# Designing a minibinder for Helicobacter pylori TonB

The target is the C-terminal domain of Helicobacter pylori TonB.

Target sequence: EFLMKIQTAISSKNRYPKMAQIRGIEGEVLVSFTINADGSVTDIKVVKSNTTDILNHAALEAIKSAAHLFPKPDETVHLKIPIAYSLKED

Starting binder: QKIRQPVFRDKPSDKAWDVFYEALVANSKSRRKFLRAFERLLREAKGLSPEDRREIRRKAEEFAEVIEQ

The predicted pose of the binder on its target:
């Protein structure tokens, strides 16, 4: 499914920043972005966050890094993806 | 219905996403706890259209499938 491919791509590129891990920084970030029919990804932004810019930036970078892996939609789509960062060892 | 693509094109209202976000903040580690919190918060939410409620529920269920059980 198209949405599953988007989430899989984001998960493959999402990384917990080392500094955030060392500092014990956790949180949730809601990111929005637009996938155009030509494959370009625009308007990548944080819609809501309960954490610091370290994780906000990490979430934005995950989208940017995954953008080339997204399948092309039949028409422009606007997406919102929640990303959670939690320091659970397993 | 075209759940795959138009789901995110007919963006739920900011209030609907607030419900989703609050459930995420409260219970991001368990599929079951996340959905339970989400449904309670959605029931308590005011000012949401039936379409908003349906759409944000669908998104919550899709997200829940990626949460580690």
């Amino acid at each position: 499914e198209f949405l599953m491919k988007i989430q899989t791509a984001i998960s493959s590129k999402n990384r917990y920043p080392k500094m955030a891990q060392i500092r014990g920084i956790e949180g949730e970030v809601l990111v929005s972005f637009t996938i155009n029919a030509d494959g370009s990804v625009t308007d990548i932004k944080v819609v809501k966050s309960n954490t610091t810019d370290i994780l906000n930036h990490a979430a934005l970078e995950a989208i940017k890094s995954a953008a080339h892996l997204f399948p092309k939609p039949d028409e422009t789509v606007h997406l919102k993806i929640p990303i959670a960062y939690s320091l659970k060892e397993d | 219905q075209k759940i795959r693509q138009p789901v995110f094109r007919d963006k739920p209202s900011d209030k609907a996403w607030d419900v989703f976000y609050e459930a995420l903040v409260a219970n991001s580690k368990s599929r079951r706890k996340f959905l339970r919190a989400f449904e309670r918060l959605l029931r308590e939410a005011k000012g949401l259209s039936p379409e908003d409620r349906r759409e944000i529920r669908r998104k919550a269920e899709e997200f829940a499938e990626v949460i580690e059980q």

Every structure and binding outcome here comes from computation, not experiment.

## The binder's N-terminal strand

The starting binder has no reliably modelled placement, so its R4 has no assignable partner. What does R4F do?

Result: It is predicted to boost binding greatly, and this variant becomes the parent sequence for further substitutions. F4 rests against target A84, and their backbones hydrogen-bond. Phenylalanine probably suits both the strand and this small nonpolar surface.

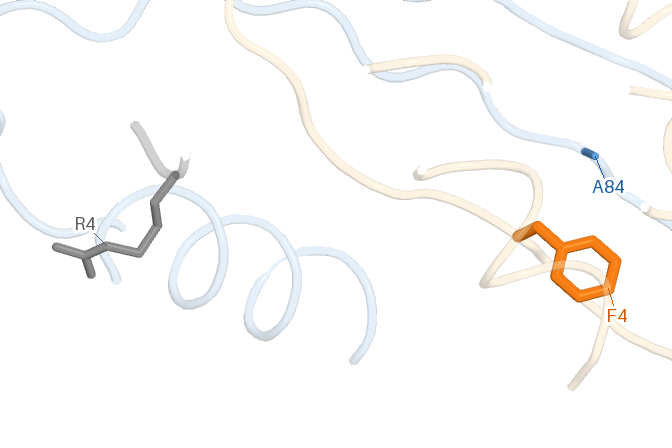
R4F beside target A84, old binder overlaid on the new pose, with the old side chain gray, the new orange and the target blue. The close-ups each come from a single predicted structure, whose polar contacts are dashed; a bond that most other predictions lack is treated as absent in the text.

Binder K2 pairs its backbone with target S86. Does K2R matter?

Result: It is predicted to be neutral, and the parent sequence stays. R2 keeps the pairing and touches target S86 and K88, while binder Q1 leaves target Y16 and L87, perhaps an even trade.

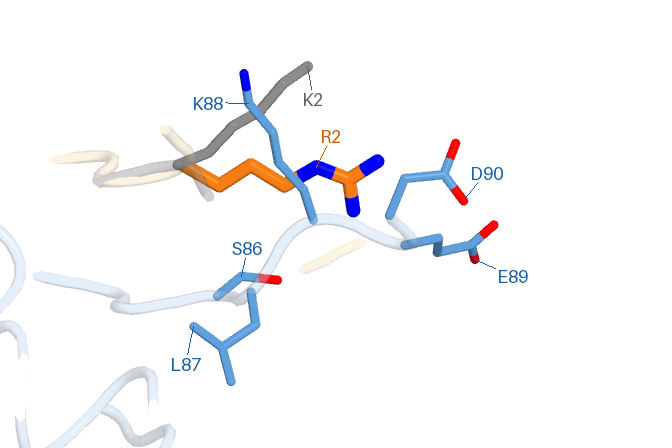
K2R with target residues S86 through D90.

## The strand and neighboring helices

Binder P6 grazes target Q7 and K80 through P82, W17 meets target L30 and K80, Y21 hydrogen-bonds to the target backbone at E28 and N50, and F63 touches target P82. How do P6N, W17N, Y21H and F63V fare together?

Result: The calculation strongly disfavors them, and no dependable placement remains. Shrinking three aromatic side chains plausibly removes nonpolar packing, though no single substitution can be blamed.

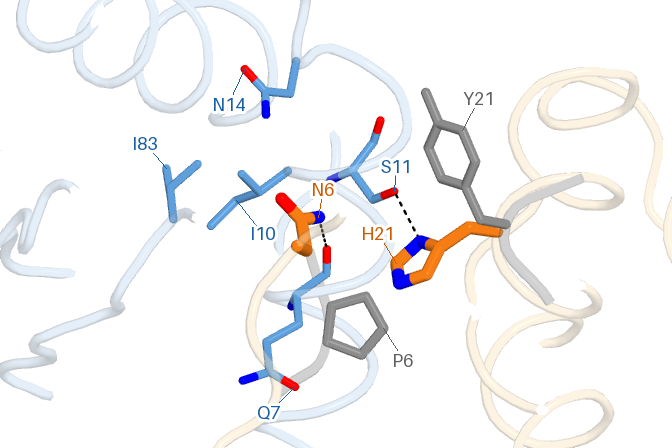
Y21H and P6N, old binder overlaid on the new pose, with target Q7, S11 and I83.

Binder Q1 and I3 touch target Y16, Q5 hydrogen-bonds to target S11 and N14, and D10 forms a salt bridge with target K80. What follows from Q1N, I3V, Q5F and D10F?

Result: The set is predicted to diminish binding sharply, leaving the binder's position uncertain. Phenylalanine can supply neither side-chain hydrogen bonds nor a salt bridge, which may contribute.

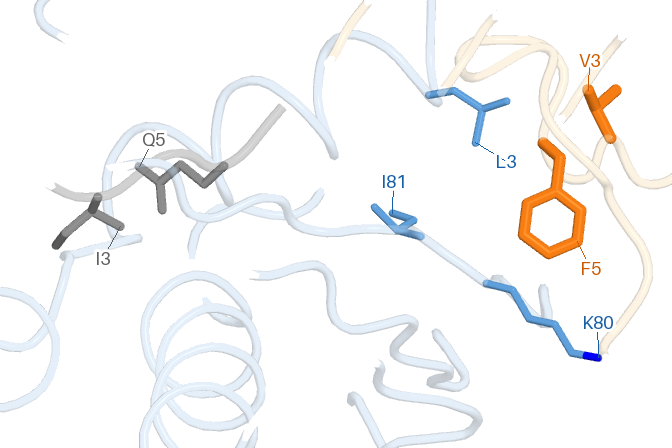
Q5F and I3V, old binder overlaid on the new pose, with target L3, K80 and I81.

Binder V7 nestles among target I6, Q7, L79 and I81, and F8 pairs with the backbone of target K80. Binder V25 skims target E28 and N50, while the binder's Q69 has no lasting partner. What about V7Y, F8Y, V25N and Q69Y?

Result: This variant is predicted to be deleterious. The binder slips, with Y7 now pairing with target K80, and K2 with target A84 instead of S86. Tyrosine may be too bulky for the site V7 occupies.

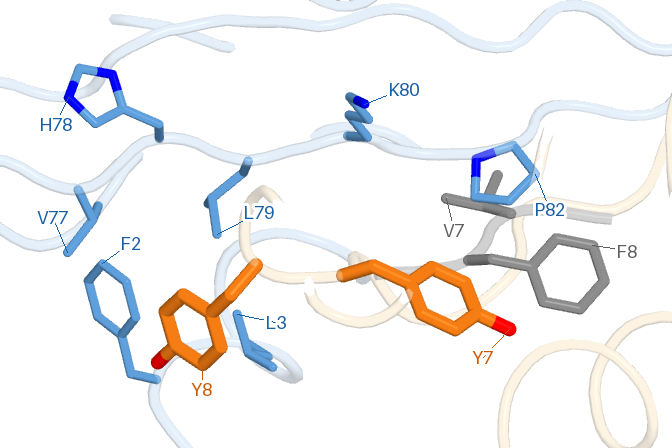
V7Y and F8Y, old binder overlaid on the new pose, with target L3, L79, K80 and P82.

On the binder's strand, P6 makes only glancing contacts; on its first helix, L24 leans against target E28. How does P6K with L24I compare?

Result: The pair is predicted to be beneficial and enters the parent sequence. K6 lies against target Q7, I24 adds target P82, and binder V7 gains a backbone hydrogen bond to target Q7. Removing proline may relax the strand, or isoleucine may fit more snugly; their effects are not separated.

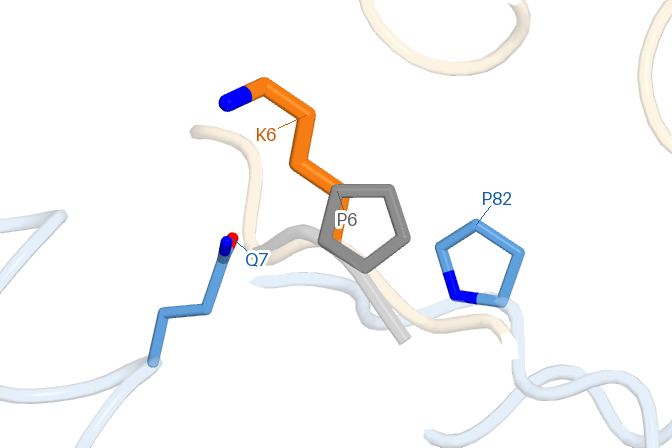
P6K with target Q7 and P82.

## The first helix and its flanking loops

Binder V7 sits by target I6 and L79, while Y21 covers target L30 and hydrogen-bonds to nearby backbone. What happens with V7I and Y21F?

Result: Predicted binding is essentially unchanged, so neither is kept. I7 reaches target L3 and F33, while F21 adds target V29 but loses the hydrogen bonds. Extra packing may offset the missing hydroxyl.

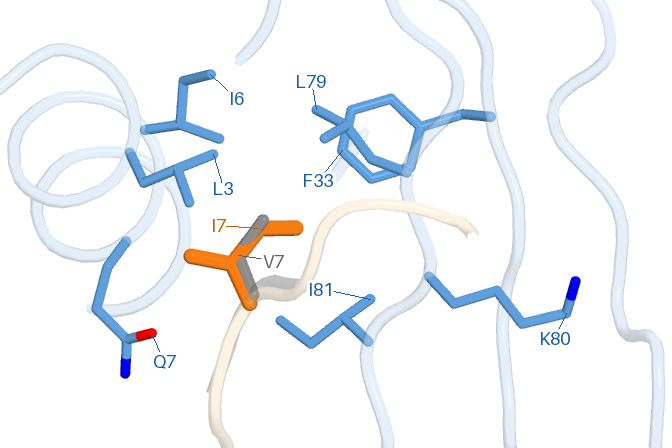
V7I among target L3, I6, F33 and L79.

Binder S28, in a loop, hydrogen-bonds to target E28, which binder Y21 also contacts. What if S28R accompanies Y21F?

Result: The variant is disfavored by the calculation. F21 again loses its hydrogen bonds, while R28 forms salt bridges with target E26 and E28. The contacts do not readily explain the decline.

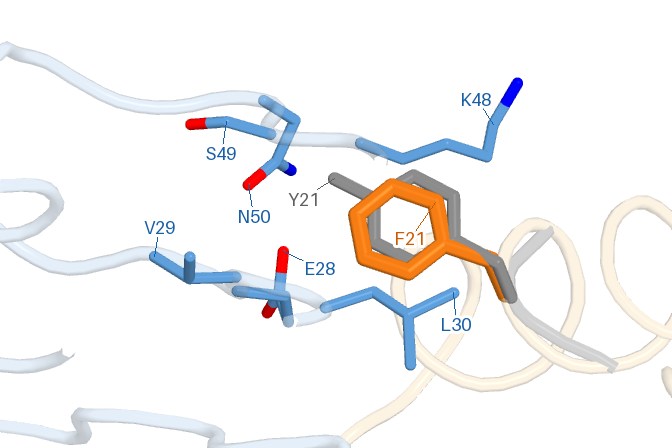
Y21F with target E28, V29, L30 and K48.

Binder K6 touches target Q7, and Y21 bonds to the target backbone at E28 and N50. How does K6F with Y21F perform?

Result: It is predicted to diminish binding. F6 still touches target Q7, and F21 packs without hydrogen bonds. A nonpolar ring may suit that glutamine less than lysine does, although this pair cannot establish it.

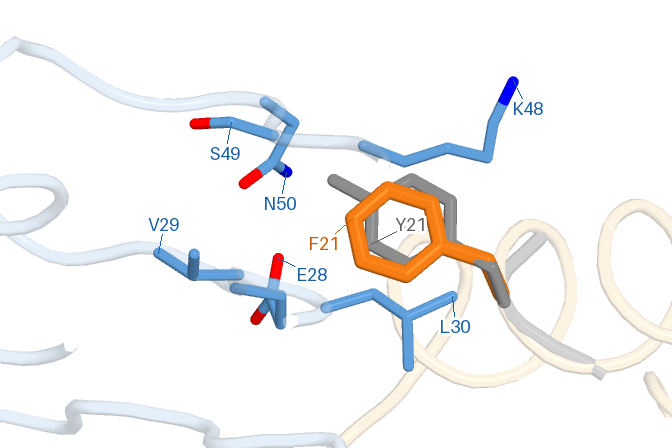
Y21F with target L30, K48, S49 and N50.

## The N-terminus and the loop near target E26

Binder K2 pairs with target S86 and forms a salt bridge with target D90, and I3 fits against target N14, R15, Y16 and Y85. Binder S28 and K29 engage target E28 and E26, respectively. What do K2Y, I3W, S28N and K29W bring?

Result: They are predicted to be highly deleterious, and the model cannot settle on a complex. Lost charge pairs and crowding at binder position 3 are possible causes.

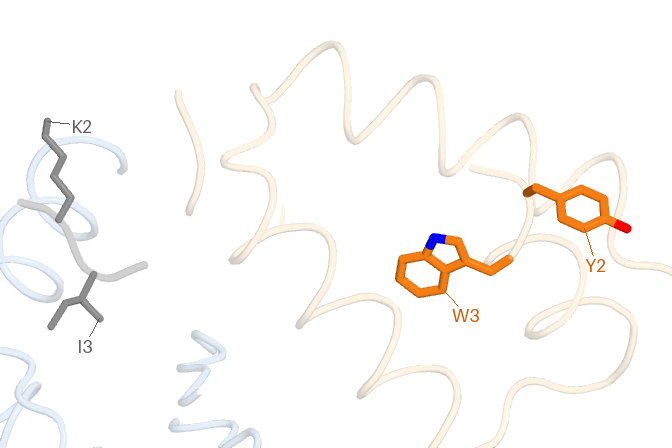
I3W and K2Y, old binder overlaid on the new pose.

Binder Q1 touches target Y16, Q21 and L87, Q5 bonds to target S11 and N14, F8 lies on target P82, and K29 attracts target E26. Where do Q1M, Q5I, F8V and K29E lead?

Result: The calculation heavily disfavors this variant and yields no trustworthy arrangement. Losing Q5's amide and putting a negative charge near target E26 could both contribute.

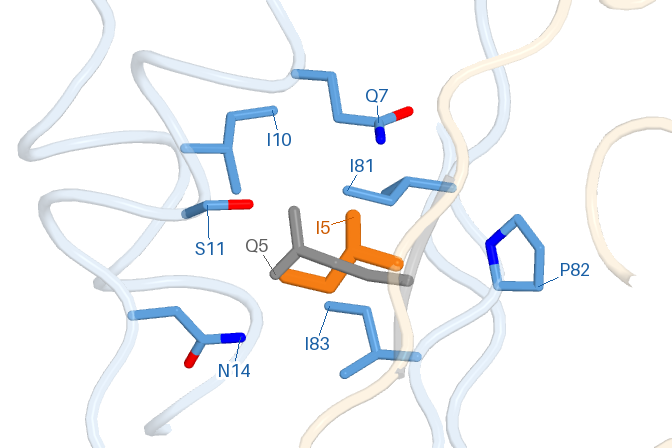
Q5I with target S11, N14, I81 and I83.

Binder I3 spans target N14, R15, Y16 and Y85. What does I3V do alone?

Result: It is probably deleterious, though the prediction is uncertain, and I3 stays. V3 retains only target Y16 and Y85, suggesting that isoleucine's extra carbon helps fill the site.

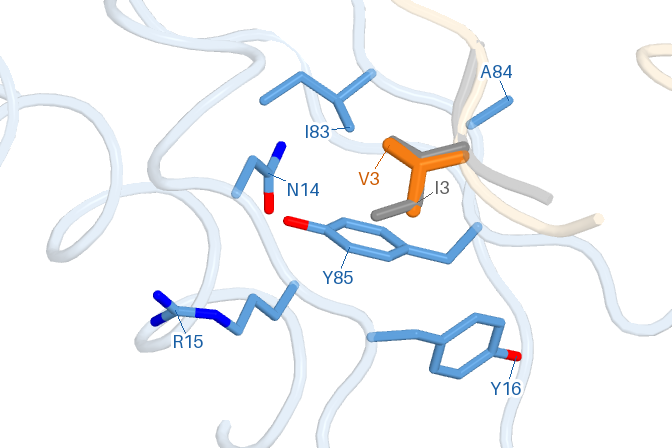
I3V with target N14, R15, Y16 and Y85.

## Along target H78 to A84

Binder V7 contacts target L79 and I81, D10 pairs with target H78 and forms a salt bridge with target K80, Y21 covers target L30, and F63 meets target P82. What comes of V7I, D10E, Y21F and F63W?

Result: The combination is predicted to boost binding and becomes the parent sequence. I7 adds target L3 and F33, W63 extends to target A84, and binder K6 gains backbone pairing with target P82. E10 loses the salt bridge and F21 its hydrogen bonds. Since V7I with Y21F is neutral in the calculation, the gain likely involves F63W or D10E, perhaps in concert with that pair.

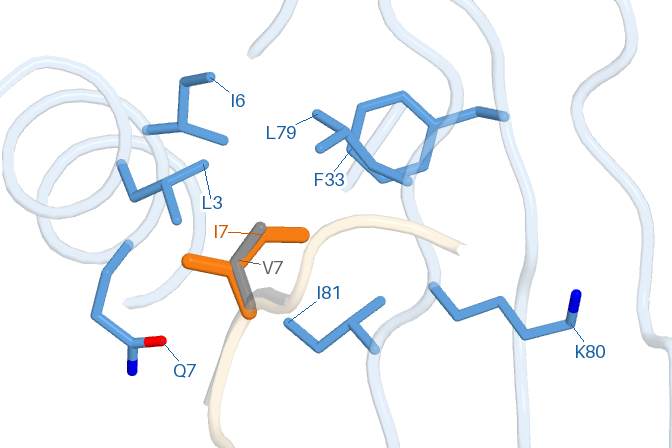
V7I with target L3, Q7, F33 and I81.

Binder K6 now meets the target only through its backbone, at P82. What does K6F change by itself?

Result: The calculation disfavors it, so K6 stays. F6 keeps the pairing and touches target Q7, but binder Q5 loses its hydrogen bond to target S11. The ring may disturb this polar neighborhood, and could also account for the earlier decline with K6F and Y21F.

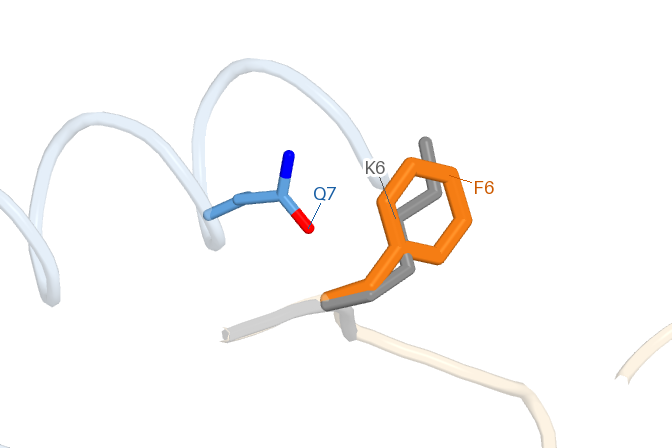
K6F beside target Q7.

## The whole interface

The best design carries R4F, P6K, V7I, D10E, Y21F, L24I and F63W. Its interface is confidently modelled, and it is predicted to bind far better than the start.

Final binder: QKIFQKIFREKPSDKAWDVFFEAIVANSKSRRKFLRAFERLLREAKGLSPEDRREIRRKAEEWAEVIEQ

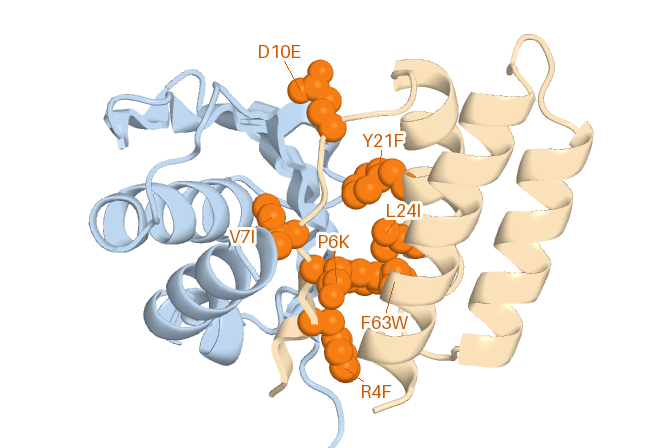
The final complex, with the target pale blue, the binder pale orange and substituted side chains as orange spheres.

The predictions favor a binder whose backbone at positions 2, 4, 6, 8 and 10 pairs with target S86, A84, P82, K80 and H78. Single substitutions support phenylalanine over arginine at binder position 4, lysine over phenylalanine at 6 and, tentatively, isoleucine over valine at 3.

Grouped substitutions suggest that the binder also benefits from a hydrogen-bonding glutamine at 5, a branched aliphatic residue at 7, aromatics at 17 and 21 over target L30, nonpolar side chains at 8, 24 and 63 around target P82, and a positive charge at 29 facing target E26. The calculations disfavor sets that put bulky rings at binder positions 3, 5 or 7, shrink the helical aromatics, or remove the positive charge at 29.